Researcher: A leucine on one helix of the target, the phage gp6-like head-tail connector protein from Eubacteriales, meets several nanobody side chains at once.

The target sequence is: MENILSEVKLSLGLSSSDKDELLLSLIGRWAQRVLNHINEKQLPAELEYIVTELTIARYNQLGSEGLNSENSDGVNISYNTNLLSLYTKDLDKWIKDNKTQSNSRVRMRLI

The starting nanobody is: QVQLQESGGGLVQAGGSLRLSCAASGNPSSQVLLGWYRQAPGKEREFVAAILDSGSTFYADSVKGRFTISRDNAKNTVYLQMNSLKPEDTAVYYCASFAAGYWGQGTQVTVSS

Predicted structure:
């Protein structure tokens, strides 16, 4: 029943739809970055909490900067890289636990 | 990057049903969160529904209980089943990738009373 948008809004104390478009954009972008890191086509349900937490963190950063929209300047790129790095160990552990089983045929040949 | 092709719009009487489709292609991770906006003449764009590739769904309050979003990940296609249509649902409906910030060309839905 609970979804990422509802959890984000609850954590941020938001009860209206005023910020839904911004939040969905952040959710989509963080989900995309997680997928790119783990090299998967579908977001695993057990990693949705990472998208939730990154969205909350990024939303609060935008508010403290006086910004109401995400942009692509160098400052925003640096903040996003730093936030994602906080979860690198969690993502790498997920990769180790899940992709080693699904990709067991690794053929190592002369290097 | 991502390509979105809407279909299924048309004219329908109030109380009727219509099903929109959106075929998506391109970078798979850009398709992680797909959905629909709509815009009626003289009004701001309005979020309608979205669906994660995991199947989790999100709806605007104005369409809850009447609209159902679904997706077929094998076909990279998102569907919007619109039931109990009202004249106020008349709009151009745009398929969107929320990750890519991209919208399709739109398909017209007209609900007559």
């Amino acid at each position: 029943m609970e979804n990422i948008l509802s959890e984000v809004k609850l954590s941020l104390g938001l009860s209206s739809s005023d910020k839904d478009e911004l939040l969905l954009s952040l959710i989509g972008r963080w989900a995309q970055r997680v997928l790119n890191h783990i090299n998967e086509k579908q977001l695993p349900a057990e990693l949705e909490y990472i998208v939730t937490e990154l969205t909350i963190a990024r939303y609060n950063q935008l508010g403290s900067e006086g910004l109401n929209s995400e942009n692509s300047d160098g400052v925003n790129i640096s903040y996003n890289t730093n936030l994602l790095s906080l979860y690198t160990k969690d993502l790498d552990k997920w990769i180790k636990d899940n992709k080693t089983q699904s990709n067991s045929r690794v053929r190592m040949r002369l290097i | 990057q991502v390509q979105l092709q809407e279909s299924g719009g048309g004219l329908v009487q109030a109380g009727g049903s219509l099903r929109l489709s959106c075929a998506a292609s391109g970078n798979p991770s850009s398709q992680v969160l797909l959905g629909w906006y709509r815009q009626a003449p003289g009004k701001e764009r309005e979020f309608v529904a979205a669906i994660l590739d995991s199947g989790s769904t999100f709806y605007a309050d104005s369409v809850k209980g009447r609209f159902t979003i679904s997706r077929d990940n094998a076909k990279n296609t998102v569907y919007l089943q619109m039931n109990s249509l009202k004249p106020e649902d008349t709009a151009v409906y745009y398929c969107a990738s929320f990750a890519a910030g991209y919208w399709g060309q739109g398909t017209q839905v007209t609900v007559s009373s």

How does the nanobody sit, numbering each chain sequentially?

Modeller: Every structure and outcome here is computed, and none is measured. That leucine is the target's L24, touched by the nanobody's F47, L33, F58 and F98. CDR1 lies along the same helix, while CDR2 reaches the target's N3, Q42 and E48.

Researcher: What does the nanobody mutation A99I in CDR3 do?

Modeller: The modelled interface deteriorates sharply. A99 rests against the target's G28 and Q32, and with isoleucine no reliable binding arrangement emerges. A branched, nonpolar side chain may fit poorly so close to the helix. We keep the starting design.

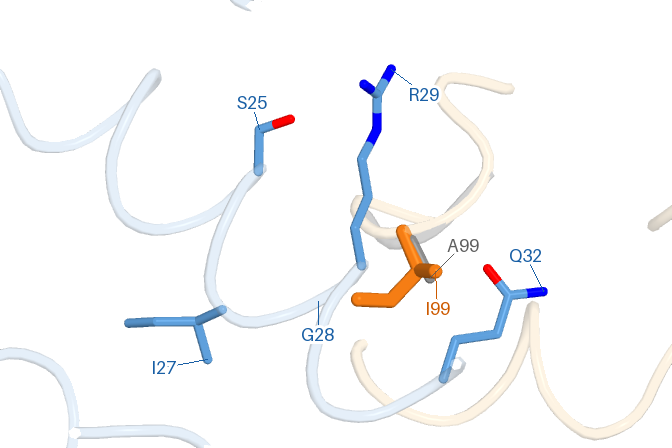
A99I is overlaid on the earlier pose near target G28 and Q32, with the old side chain gray, the new one orange and target residues blue. Dashes in these pictures mark polar contacts in a single prediction; some don't hold up in repeat predictions, and the text doesn't count them.

Researcher: And L33N in CDR1?

Modeller: It brings a large deterioration in the modelled interface. L33 covers the target's L24 and G28, whereas the asparagine variant has no dependable pose. An amide is probably a poor partner for that nonpolar patch, so leucine stays.

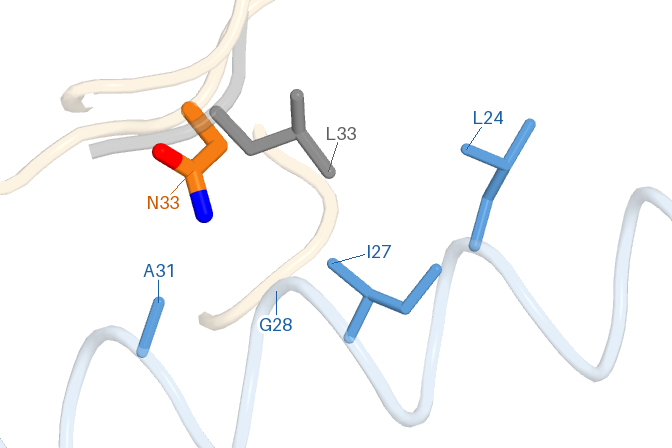
L33N is overlaid on the earlier pose beside target L24, I27 and G28.

Researcher: What about D53N with S56T, both in CDR2?

Modeller: The modelled interface improves, and this becomes the working design. N53 keeps the aspartate's contacts with target Q42 and the L43 backbone, and adds a hydrogen bond to the target's K41 backbone. Unlike aspartate, its amide can donate to backbone carbonyls. S56 only grazes target E48, but T56 hydrogen-bonds to it and leans on target N3. Either mutation could be responsible.

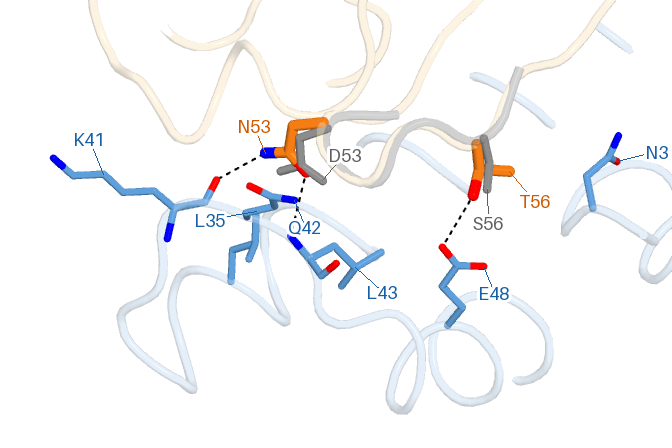
D53N and S56T are shown with target N3, K41, Q42, L43 and E48.

Researcher: How does S29Y in CDR1 fare alongside T56N?

Modeller: The modelled interface deteriorates badly, and the pair is dropped. S29 hydrogen-bonds to target Q32 and T56 to target E48, but the variant cannot be placed with confidence. Tyrosine may be too bulky, or asparagine may fit less well than threonine.

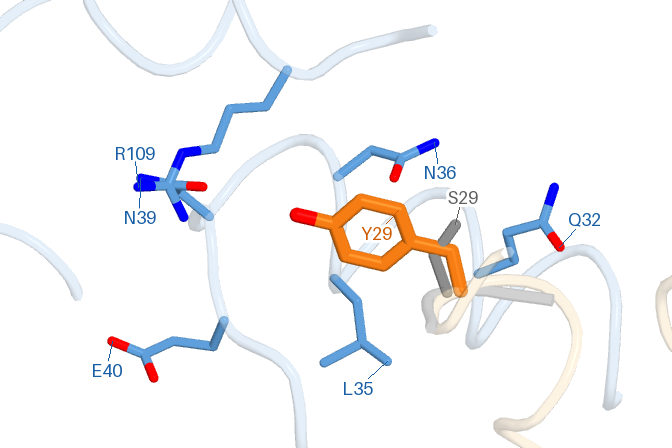
S29Y is shown near target Q32, L35 and N36.

Researcher: Take L33M with S54Q in CDR2.

Modeller: This step makes the modelled interface deteriorate steeply, so neither is kept. L33 sits against target L24, I27 and G28, and S54 hydrogen-bonds to target E48. The variant's pose is uncertain. Both replacements are longer and more flexible, which might unsettle close contacts, but their effects cannot be separated.

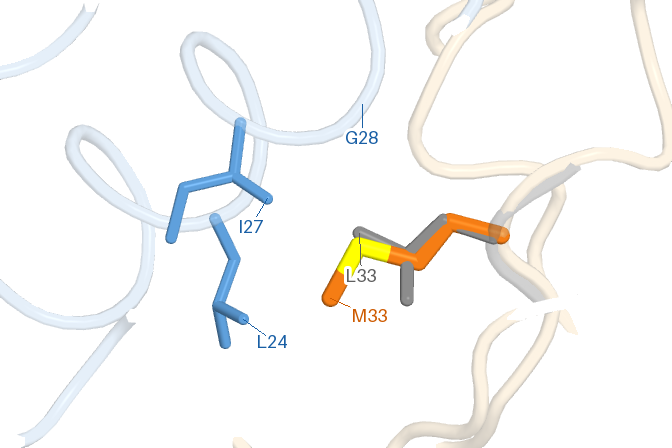
L33M is overlaid on the earlier pose with target L24, I27 and G28.

Researcher: What happens with F58Q in CDR2?

Modeller: A severe deterioration of the modelled interface follows. The F58 ring spans the target's N3, I4, L5 and L24, and glutamine leaves no trustworthy pose. It presumably cannot replace that broad hydrophobic face. F58 remains.

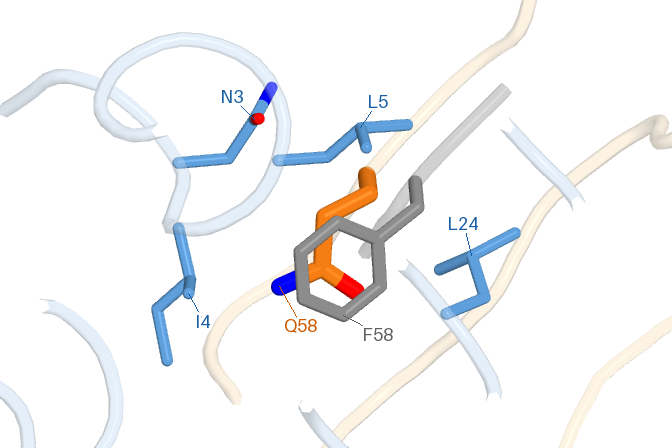
F58Q is shown among target N3, I4, L5 and L24.

Researcher: Back in CDR3, what about A99N?

Modeller: With asparagine the modelled interface improves, and the working design takes it. N99 still touches target G28, reaches target R29, and hydrogen-bonds to target Q32, which alanine merely rests against. That seems to outweigh two lost hydrogen bonds, from S29 to target Q32 and from the N53 backbone to target Q42. Given the isoleucine result, I infer that this spot accepts a larger residue if its shape and polarity suit the neighbouring glutamine.

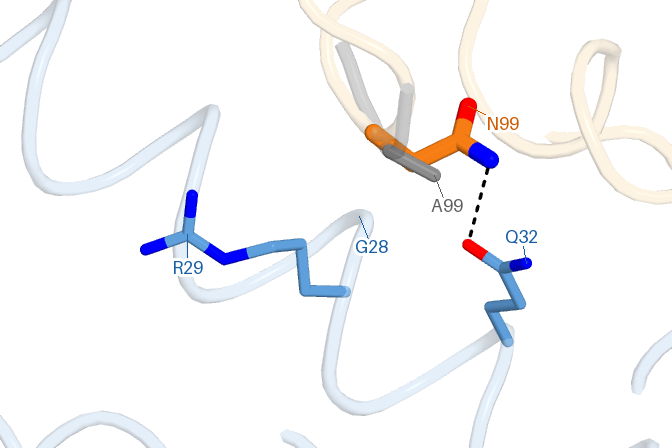
A99N is shown with target G28, R29 and Q32.

Researcher: Suppose we combine V32A in CDR1 with L52F and N53Y in CDR2.

Modeller: The modelled interface deteriorates greatly, and all three are discarded. V32 contacts target A31, Q32 and L35, L52 brushes target I4, A31 and L43, and N53 bonds to the target's loop backbone. No convincing pose replaces that arrangement. Alanine could lose packing, or the two rings could crowd the site.

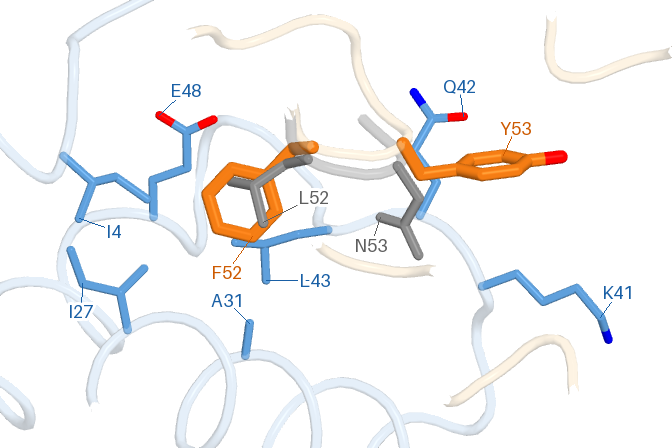
N53Y and L52F are shown near target I4, A31, K41, Q42 and L43.

Researcher: And L52D alone?

Modeller: The modelled interface deteriorates heavily, so L52 stays. Although leucine makes only glancing contact with target I4, A31 and L43, the aspartate variant finds no secure pose. A charge among those nonpolar neighbours may be costly, or leucine may help shape CDR2.

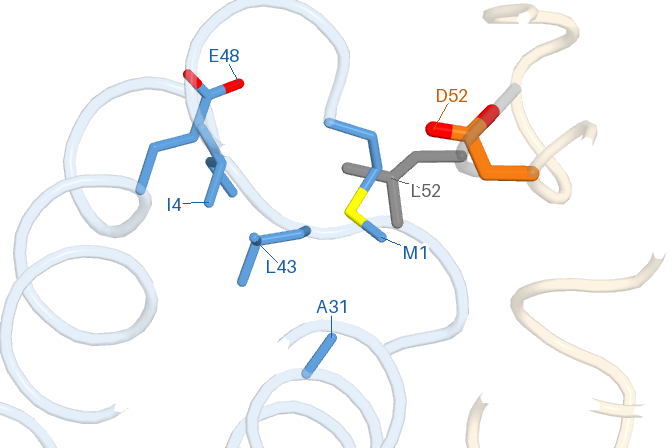
L52D is shown with target I4, A31, L43 and E48.

Researcher: What does F58Y do?

Modeller: It causes a major deterioration of the modelled interface. Yet tyrosine touches the same target residues, N3, I4, L5 and L24, and framework Y37 even gains a hydrogen bond to target E21. The contacts don't explain the loss, though the hydroxyl may be poorly accommodated. We retain phenylalanine.

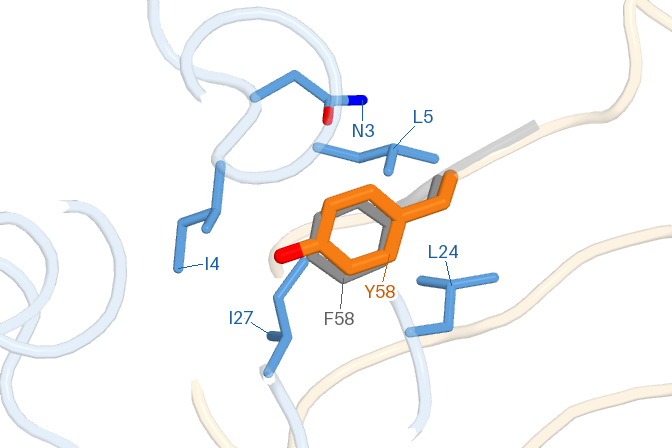
F58Y is shown against target N3, I4, L5 and L24.

Researcher: And the same exchange in CDR3, F98Y?

Modeller: Here the modelled interface improves, and Y98 joins the working design. Both rings lie against target L24, so the contacts leave this gain unexplained. The hydroxyl may simply have more room or better access to water here than at position 58.

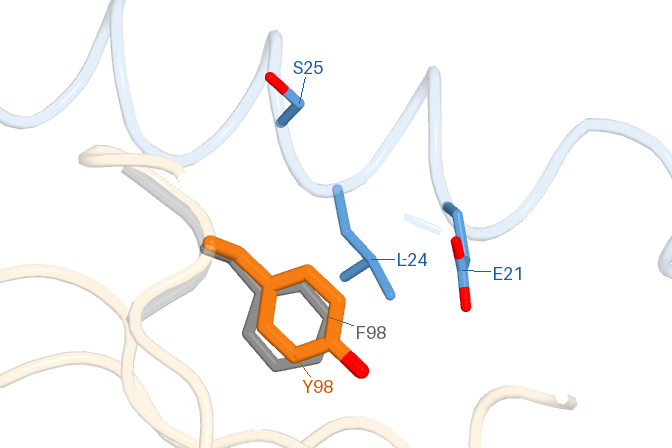
F98Y is shown beside target E21, L24 and S25.

Researcher: What about Y98F together with N99S?

Modeller: The modelled interface deteriorates by a wide margin, and both are set aside. F98 still meets target L24, but S99 only skims target S25 and R29, losing asparagine's contact with target G28 and its bond to target Q32. Elsewhere, S29 loses a backbone bond to target Q32, V32 leaves target A31, and N53 releases the target's L43 backbone. Serine may be too short, although the step also undoes the tyrosine gain.

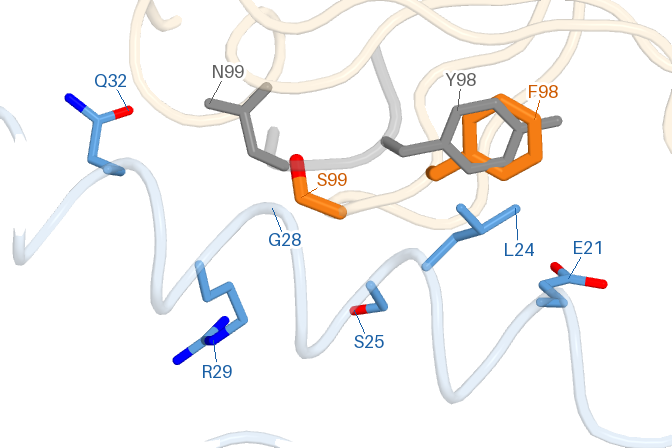
N99S and Y98F are shown with target L24, S25, G28, R29 and Q32.

Researcher: How do S29L, L33Y and F58M fare together?

Modeller: The deterioration in the modelled interface is large, so the working design stands. S29 bonds through its backbone to target Q32, while L33 and F58 both cover target L24. The variant has no credible pose. Reshaping two contacts around that leucine is a plausible cause, but no single mutation can be blamed.

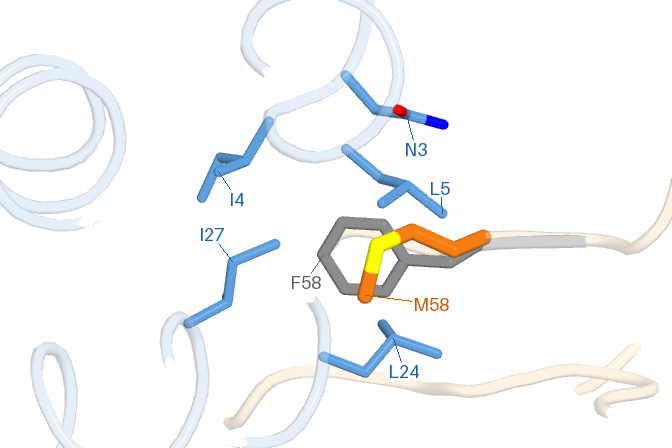
F58M is overlaid on the earlier pose near target N3, I4, L5 and L24.

Researcher: What about T57E in CDR2?

Modeller: The modelled interface is essentially unchanged, and we keep threonine. Its backbone hydrogen bond to target N3 gives way to a faint contact. Framework F47 picks up target L5, while N53 loses its bond to the target's L43 backbone. These shifts may roughly cancel.

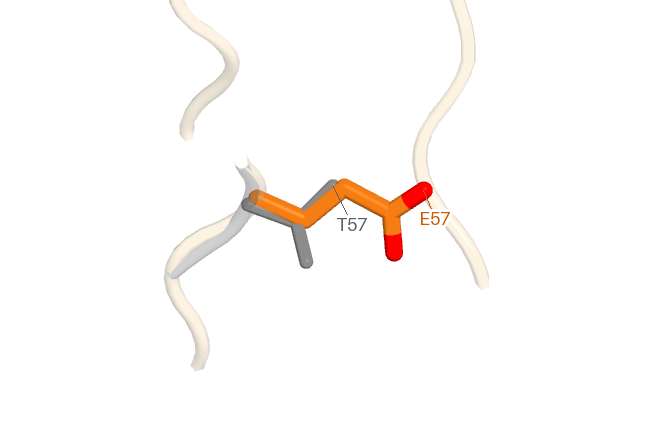
T57E is shown with no target residue close enough to be drawn.

Researcher: And Q31F in CDR1 with N53S and T56R?

Modeller: The modelled interface improves, and all three are carried forward. R56 replaces threonine's hydrogen bond to target E48 with a salt bridge. S53 still bonds to the target's K41 backbone but not to L43, and position 31 makes no lasting contact before or after. S54 now rests on target Q42, and T57 loses its bond to target N3. Pairing opposite charges is an appealing explanation, but this step does not isolate it.

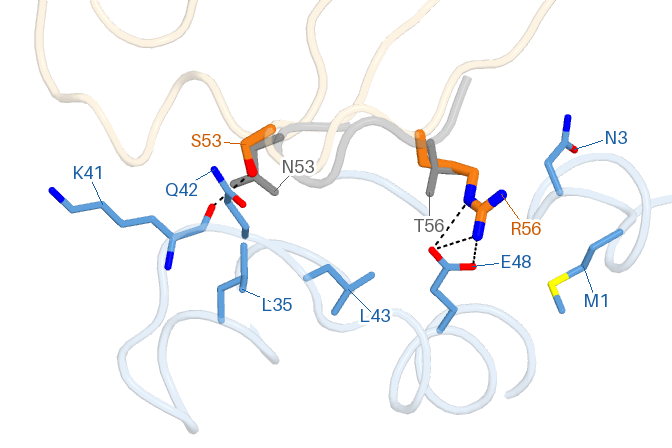
N53S and T56R are shown with target K41, Q42, L43 and E48.

Researcher: What does F58V do?

Modeller: The modelled interface deteriorates drastically, and F58 stays. Its contacts with target N3, I4, L5 and L24 give way to an unreliable pose. Valine is hydrophobic but probably too small. Together with glutamine and tyrosine, this suggests the patch needs both the ring's breadth and its nonpolar edge.

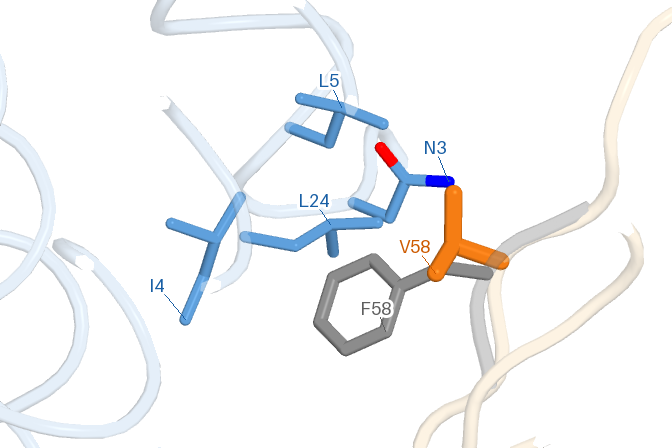
F58V is shown with target N3, I4, L5 and L24.

Researcher: Which design is best overall, and what does this target want?

Modeller: The best carries Q31F, D53S, S56R, F98Y and A99N relative to the start. Its modelled interface is greatly improved, and the pose is predicted with confidence.

Its sequence is: QVQLQESGGGLVQAGGSLRLSCAASGNPSSFVLLGWYRQAPGKEREFVAAILSSGRTFYADSVKGRFTISRDNAKNTVYLQMNSLKPEDTAVYYCASYNAGYWGQGTQVTVSS

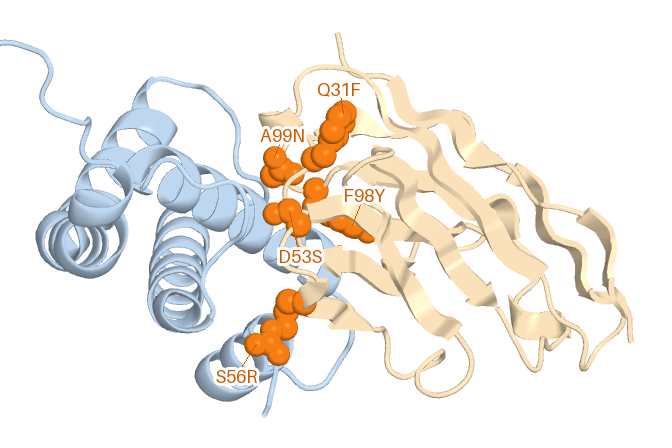
The whole final complex shows the target in pale blue and the nanobody in pale orange, with side chains that differ from the start as orange spheres.

The predictions favor hydrophobic cover over target L24 and its neighbours: leucine at nanobody position 33, phenylalanine at 58 and tyrosine at 98, with asparagine at 99 to bond to target Q32. The design also retains V32 against target A31 and L35, F47 against target L24, and R45 paired with target E21, though none is varied alone. In CDR2, the favored combination has a small polar residue at 53 for the target's K41 backbone and arginine at 56 for target E48.

They argue against isoleucine at 99, asparagine at 33, a negative charge at 52, and shrinking position 58 or making it more polar, even by one hydroxyl.